Q: Which surface does this nanobody cover on its target, a YciI family protein from Maritalea?

The target sequence: MKNFFVDLEYVVPLKEAEKHFDAHMEFVETGYEKGYFVTTGPKVPRTGGVIFAKAEDRAEFEAFCATDPFVIEGVAKITITEFIARRVIDDAGGTFARPK

The starting nanobody, numbered sequentially along the chain: QVQLQESGGGVVGPGGSLRLACAFSGRALNARQMAWFRQTPGEERDFVAAITNEDGKTSYGDFVEGRFTITRDNAKNTVNLQMNFLKPEDTADYYCAAISFDSSGQLYIYWGQGTQVTVSS

Computed backbone of the complex, before any changes:
Amino acid sequence: MKNFFVDLEYVVPLKEAEKHFDAHMEFVETGYEKGYFVTTGPKVPRTGGVIFAKAEDRAEFEAFCATDPFVIEGVAKITITEFIARRVIDDAGGTFARPK
Amino acid sequence: QVQLQESGGGVVGPGGSLRLACAFSGRALNARQMAWFRQTPGEERDFVAAITNEDGKTSYGDFVEGRFTITRDNAKNTVNLQMNFLKPEDTADYYCAAISFDSSGQLYIYWGQGTQVTVSS
């Protein structure tokens, strides 16, 4: 099991990216259904989004991320970083501080 | 510079077969994976299949259900999609794609022009 951080940055005005928001949300739902996504959400300020994910196979995860409509339509760029979860808080079992 | 060129699309009856080919060059030679996607009018592109450059590992969209096979010919710099048992719902434009990453991990997709597959009764 490998851990990933995906940094999504809009490369167009938010108004243009919003045209693809419904399709992007379908991609996000698929990521949860496939068991990849741990948490996702918009950046503050809203210049893009973040995804924390897990997958057994890096290449499979990379191919899945390429299906994001934001990437396909060229309204956002993404950067995929694999990382090692060296330390994790006890309460989270590998999760991050988040709203409840 | 021509980077991705699809061929092999056409019209076929239900249950028929087609073989798509994609010749790639230039920046596409550095791709981590080569892939096929498909698109019907008014819809987003769907993942069909991918093959890794390094070890030839393949992956398929769920709808493929064992009917399609992706292969790569390193001598010719081509990636092929053998499509068997075609159904009317397989009717779409099929796109070759090169999936690459730079040293910072940024994802780049290079797209071909597409080739039409029509499955009609």
């Amino acid at each position: 099991m490998k851990n990933f951080f995906v940094d999504l940055e809009y490369v167009v005005p938010l108004k243009e990216a919003e045209k693809h928001f419904d399709a992007h949300m379908e991609f996000v739902e698929t990521g949860y259904e496939k068991g990849y996504f741990v948490t996702t959400g918009p950046k503050v300020p809203r210049t893009g989004g973040v995804i924390f994910a897990k997958a057994e196979d890096r290449a499979e995860f990379e191919a899945f991320c390429a299906t994001d409509p934001f990437v396909i339509e060229g309204v956002a760029k993404i950067t995929i970083t694999e990382f090692i979860a060296r330390r994790v808080i006890d309460d989270a079992g590998g999760t991050f501080a988040r709203p409840k | 510079q021509v980077q991705l060129q699809e061929s092999g699309g056409g019209v076929v009856g239900p249950g028929g077969s087609l073989r798509l080919a994609c010749a790639f060059s230039g920046r596409a030679l550095n791709a981590r994976q080569m892939a096929w996607f498909r698109q019907t009018p008014g819809e987003e592109r769907d993942f069909v299949a991918a093959i890794t450059n390094e070890d030839g590992k393949t992956s398929y969209g769920d709808f493929v259900e064992g009917r399609f096979t992706i292969t790569r010919d390193n001598a010719k710099n081509t990636v092929n999609l053998q499509m068997n048992f075609l159904k009317p719902e397989d009717t779409a434009d099929y796109y070759c794609a090169a999936i690459s990453f730079d040293s910072s991990g940024q994802l780049y997709i290079y797209w071909g022009q597409g080739t039409q597959v029509t499955v009609s009764s």

A: It covers a helical face running roughly from target R58 to E73, and the neighbouring strand from K77 to T81. All structures and effects here come from comparing computed models of the interface, and none is measured.

Q: What happens in round 1, with binder mutations M34N, Q106T and Y108K?

A: Q106 rests on target K77, while M34 and Y108 have no lasting contact. The variant is expected to be a weaker binder, so the start remains the current lead. T106 still reaches K77, but binder G105 loses its backbone hydrogen bond to target I80, and binder K57 its packing against target D57. The damage may be indirect.

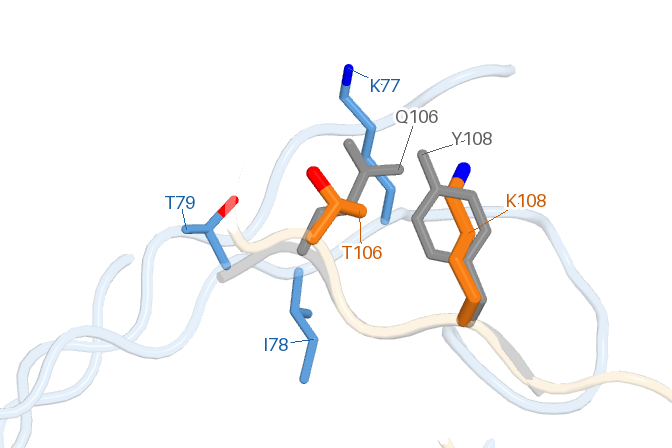
Q106T and Y108K near target K77, I78 and T79, with old side chains gray, new ones orange and target residues blue. Each close-up shows one of several predicted models, with close polar atoms joined by dashes; the discussion ignores those that don't recur across predictions.

Q: What about R32F, K57L and L107F in round 2?

A: R32 and K57 form salt bridges with target E62 and D57. L107 lies against target A66 and I78, with a backbone hydrogen bond to I78. A far weaker binder is expected, and the mutations are dropped. No reliable pose emerges, so blaming the removed charges or the bulkier ring is only inference.

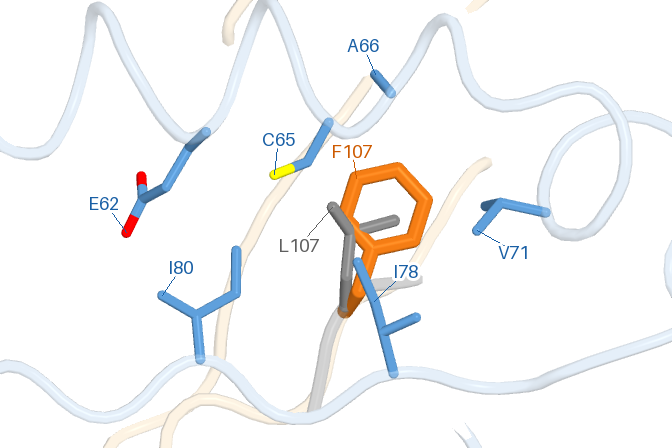
L107F among target A66, V71, I78 and I80.

Q: And I109L alone, in round 3?

A: I109 touches target A66 and V71. This variant is expected to be a stronger binder and becomes the current lead. Leucine meets target V71 and I72, keeping an aliphatic group on a hydrophobic patch, though that small shift does not clearly explain the gain.

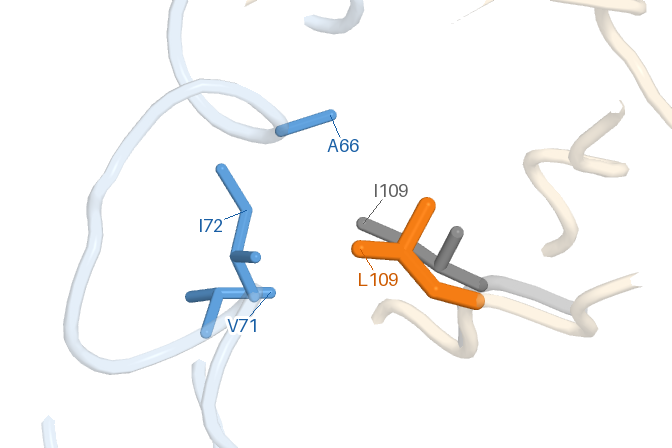
I109L beside target A66, V71 and I72.

Q: Round 4 combines S59A, F101L and G105P. How does it fare?

A: S59 grazes target A63, F101 covers target E62 and I80, and G105 bonds to the I80 backbone. The prediction is a weaker binder, so the current lead stays. P105 keeps the backbone bond, but A59 and L101 make no stable contact. Lost packing at 101 may contribute.

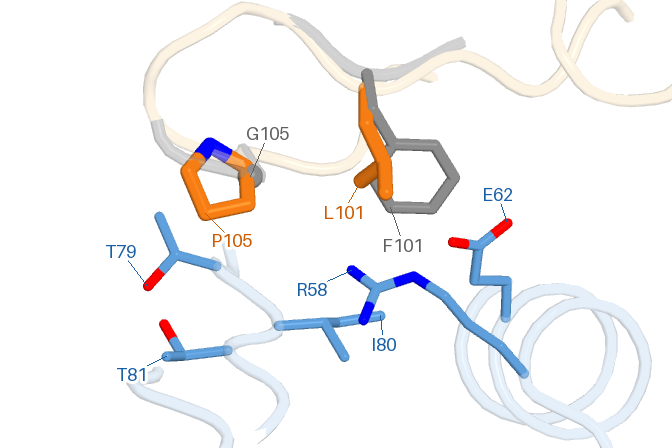
G105P and F101L near target R58, E62 and I80.

Q: What do Q33A, F101I and G105N do in round 5?

A: Q33 hydrogen-bonds to the backbone of target A59, while F101 and G105 sit as before. The result is expected to be a stronger binder, and all three carry forward. A33 brushes target A63, and I101 lies on E62. N105 retains the backbone bond, packs against I80 and adds a hydrogen bond to target R58. Asparagine offers a polar side chain where glycine has none, which plausibly helps, but its share is not isolated.

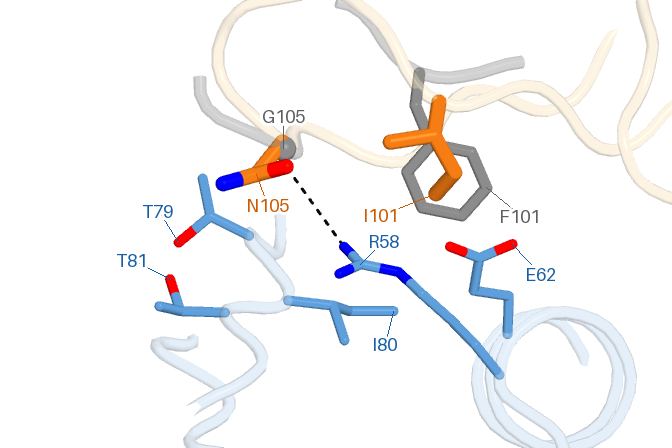
G105N and F101I near target R58, E62 and I80.

Q: Round 6 brings R32S, L107G and L109F. What follows?

A: R32 pairs with target E62, L107 holds target A66 and I78, and L109 now spans target A66, V71 and I72. This is expected to be a much weaker binder and is set aside. It cannot be placed with confidence. Glycine may leave a hydrophobic gap, and phenylalanine may crowd its neighbours.

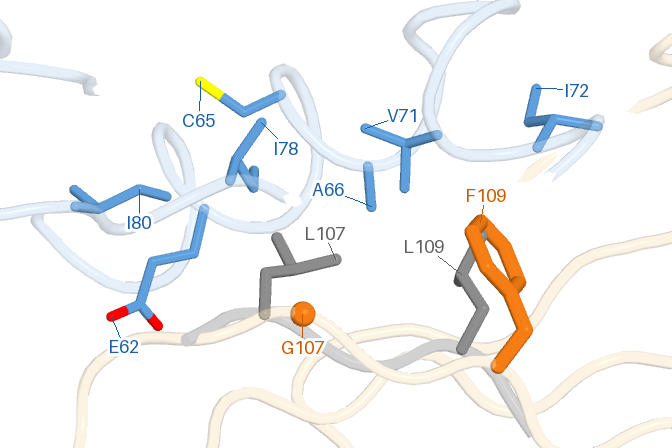
L107G and L109F among target A66, V71, I72 and I78.

Q: How about R32F, T52D and I99Y in round 7?

A: Besides R32 on target E62, T52 touches target A59 and E60, and I99 sits on target A63 and A66. The models point to a far weaker binder, leaving the current lead in place. F32 loses the salt bridge, D52 keeps only A59, and Y99 shifts to E62 and A63. Binder N105 also loses its bond to target R58. Removing a positive charge and adding a negative one probably suits this acidic helix poorly, and tyrosine adds bulk.

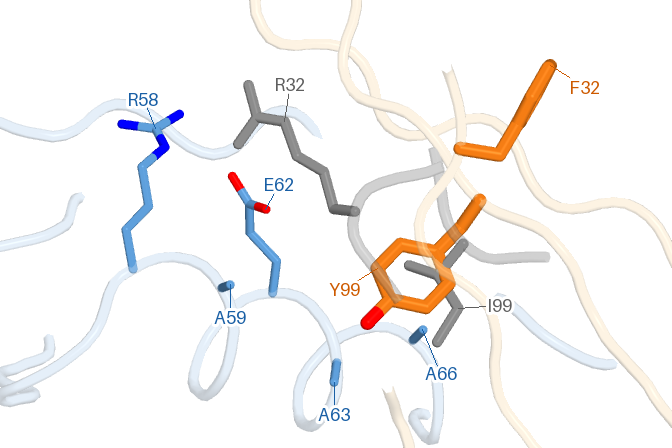
I99Y and R32F along target R58, E62, A63 and A66.

Q: What does L109W do in round 8?

A: L109 lies across target A66, V71 and I72. With tryptophan, the design is expected to be a much weaker binder, so leucine stays. W109 hydrogen-bonds to the A66 backbone and touches A66 and V71, but misses I72, and binder Q106 leaves target T79. The ring is probably too large to settle here, despite the added bond.

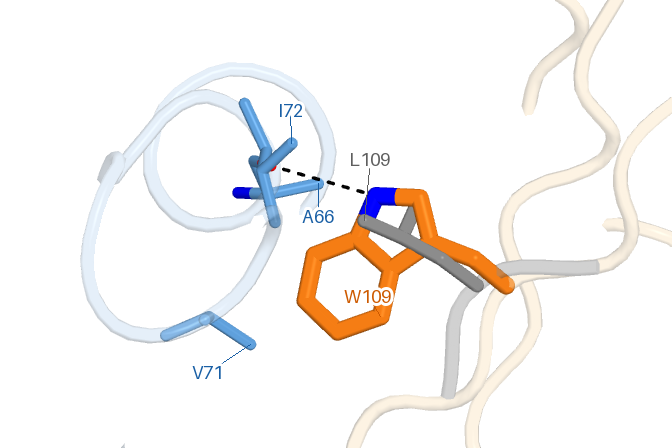
L109W beside target A66, V71 and I72.

Q: And round 9, with I101F, N105G and Q106E?

A: I101 touches target E62, N105 engages target R58 and I80, and Q106 lies over target K77 and T79. A weaker binder is predicted, and none is kept. F101 regains I80, but G105 offers only the backbone bond, and E106 loses T79. This fits a useful role for the asparagine side chain without proving it.

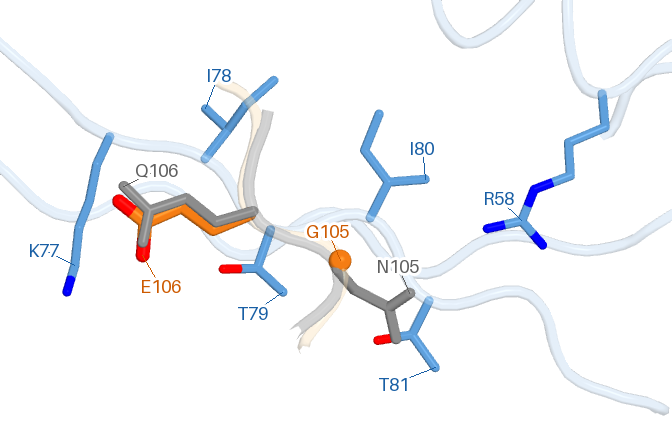
N105G and Q106E near target R58, K77, T79 and I80.

Q: Round 10 has A33Y, I101K and L107V. What is the result?

A: A33 skims target A63, I101 meets target E62, and L107 nestles against target A66 and I78. The variant is expected to be a far weaker binder and is discarded. Without a dependable pose, the cause is uncertain. Valine may be too short, or tyrosine too large.

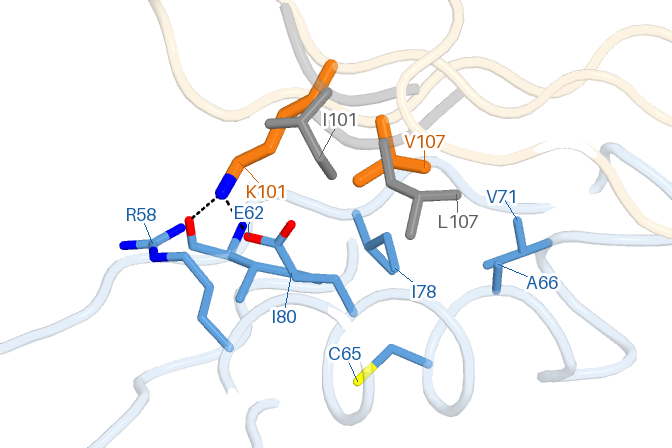
L107V and I101K near target E62, A66, I78 and I80.

Q: What of E54S, D55T and Q106E in round 11?

A: E54 has no persistent contact, D55 sits near the like charge of target D57, and Q106 covers target K77 and T79. Predicted binding is about the same, so the current lead holds. T55 hydrogen-bonds to D57, while E106 loses T79. A gain and a loss may cancel, or both may matter little.

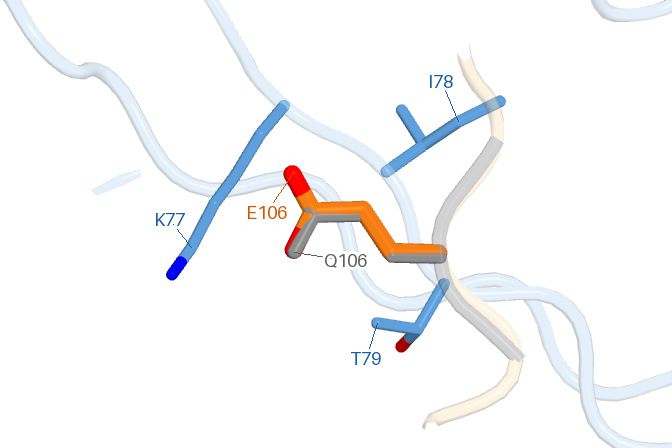
Q106E beside target K77, I78 and T79.

Q: Round 12 takes I99Y by itself. What happens?

A: I99 rests on target A63 and A66. This single mutation is expected to give a much weaker binder, so isoleucine remains. Tyrosine touches the same alanines, but binder T52 and K57 lose their packing against target E60, and binder E44 leaves target H20. The larger ring seems to disturb how the whole nanobody sits, which may also apply in round 7.

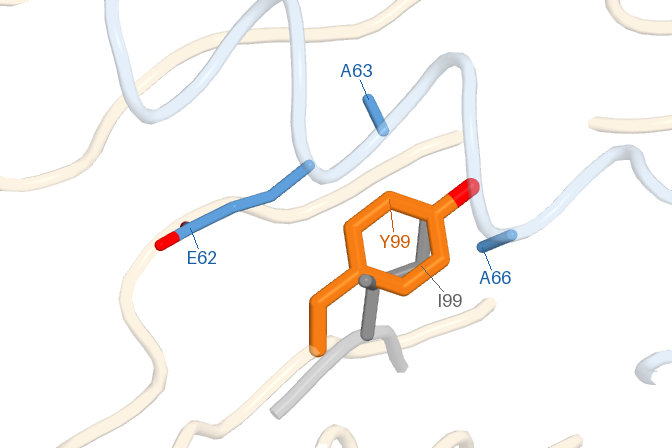
I99Y against target E62, A63 and A66.

Q: How do R32G, I101A and L109N fare in round 13?

A: R32 and I101 both contact target E62, and L109 covers target A66, V71 and I72. The expectation is a weaker binder, and the current lead is unchanged. G32 and A101 make only glancing contact, while N109 trades hydrophobic packing for a hydrogen bond to the A66 backbone. Binder K57 switches its salt bridge from target D57 to E60. The new contacts apparently fail to repay what is lost.

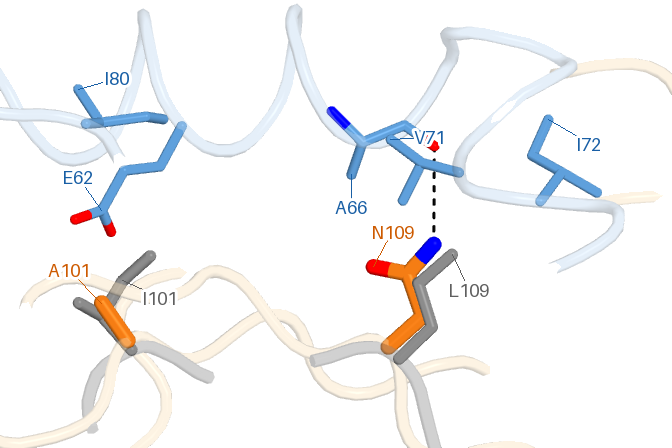
L109N and I101A near target E62, A66, V71 and I72.

Q: And L109M in round 14?

A: It replaces the leucine on target A66, V71 and I72. The variant is expected to be a comparable binder and is not adopted. Methionine keeps A66 and V71 but not I72, suggesting that a flexible hydrophobic chain of similar size is enough.

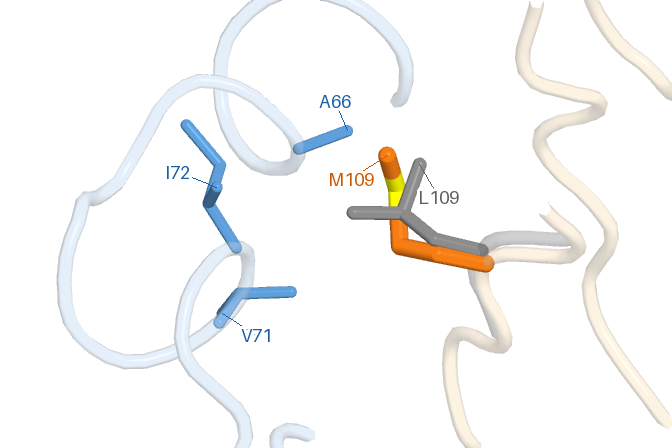
L109M beside target A66, V71 and I72.

Q: What comes of T58N, I101P and L107A in round 15?

A: Binder T58 just reaches target E60, I101 touches target E62, and L107 sits on target A66 and I78. A far weaker binder is expected, so all three are dropped. No trustworthy pose shows why. Proline may distort the CDR3 loop, and alanine lacks most of leucine's packing surface.

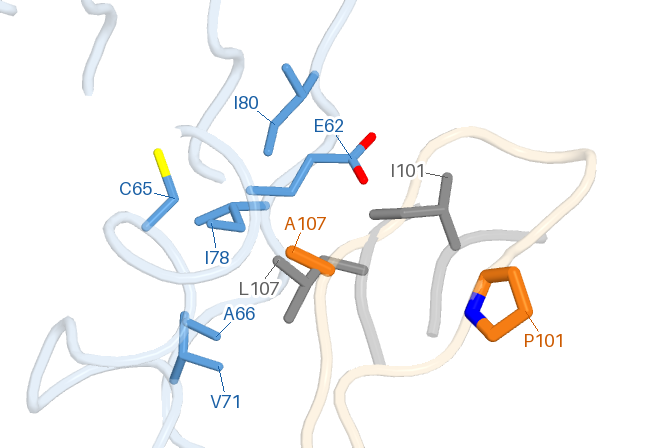
L107A and I101P near target E62, A66, I78 and I80.

Q: Round 16 is L109I. How does the original residue do now?

A: L109 again starts on target A66, V71 and I72. The design is expected to be neither a stronger nor a weaker binder, and the current lead keeps leucine. Isoleucine reaches all three, although binder N105 loses its bond to target R58. Leucine's advantage in round 3 may depend on the surrounding residues.

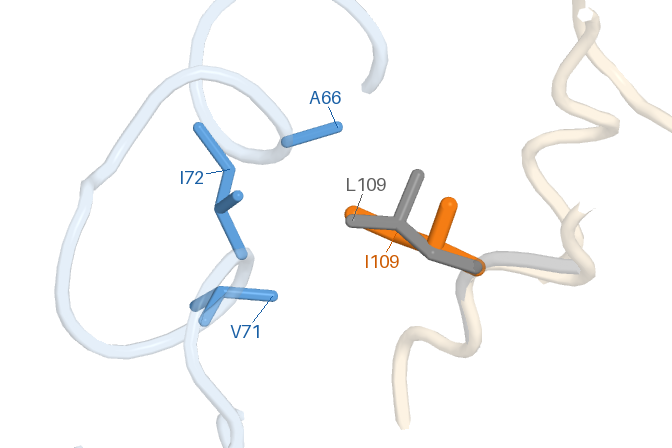
L109I beside target A66, V71 and I72.

Q: What about D55E, L107D and L109D in round 17?

A: D55 is close to target D57, and the two leucines cover target A66, V71, I72 and I78. This is expected to be a much weaker binder and goes no further. Its placement is uncertain, but burying two carboxylates against a hydrophobic surface would probably be costly.

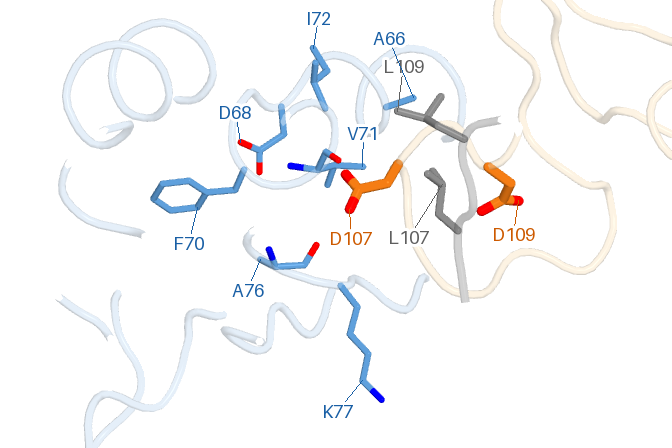
L107D and L109D laid onto the earlier design's pose, near target A66, D68, V71 and I72.

Q: And D55S, T58R and L109I in round 18?

A: D55 faces target D57, binder T58 grazes target E60, and L109 spans target A66, V71 and I72. The variant is expected to be a stronger binder and becomes the current lead. S55 hydrogen-bonds to D57, although binder K57 loses its salt bridge there. The binder's new R58 has no consistent contact, and I109 keeps all three partners. Since L109I alone changes little, the gain probably comes from the other two, perhaps by making the binder less negative beside an acidic surface.

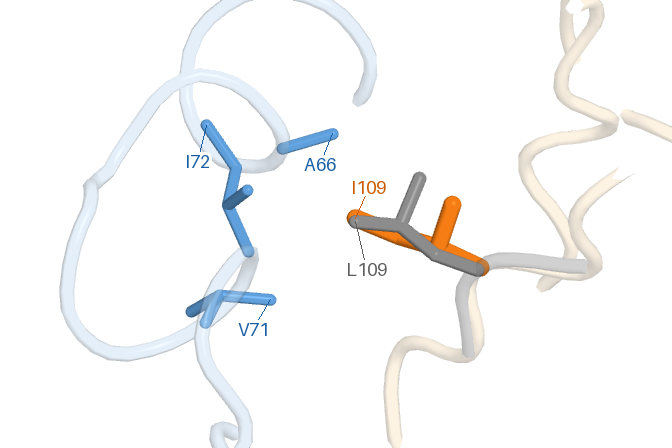
L109I against target A66, V71 and I72.

Q: Which design is best overall?

A: The round 18 design, expected to be a far stronger binder than the start. It carries Q33A, D55S, T58R, F101I and G105N, with position 109 back to isoleucine.

Its sequence: QVQLQESGGGVVGPGGSLRLACAFSGRALNARAMAWFRQTPGEERDFVAAITNESGKRSYGDFVEGRFTITRDNAKNTVNLQMNFLKPEDTADYYCAAISIDSSNQLYIYWGQGTQVTVSS

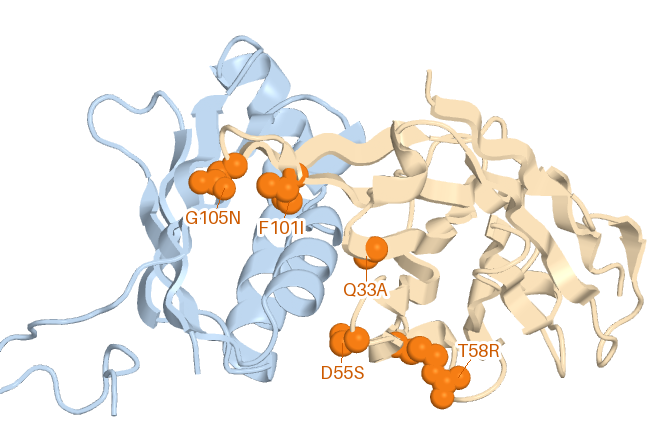
The final complex, with the target pale blue, the binder pale orange and side chains that differ from the start as orange spheres.

Q: What does this target want from a binder?

A: The predictions favor medium-sized hydrophobic side chains around target A66: binder I99, L107, and leucine, isoleucine or methionine at 109. Framework F37, R45 and W111 extend the interface over target I72. Binder 105 and 107 form backbone bonds with target I80 and I78, and N105 adds a bond to target R58. Along the acidic stretch, the favored design pairs R32 with target E62 and a neutral S55 with target D57.

The clearest things to avoid are tyrosine at binder 99 and tryptophan at 109. Every variant that replaces binder R32 or L107, or puts asparagine or aspartate at 109, is also predicted to be weaker, though always alongside other mutations. On the hydrophobic patch, the models appear to favor a good fit over an extra hydrogen bond.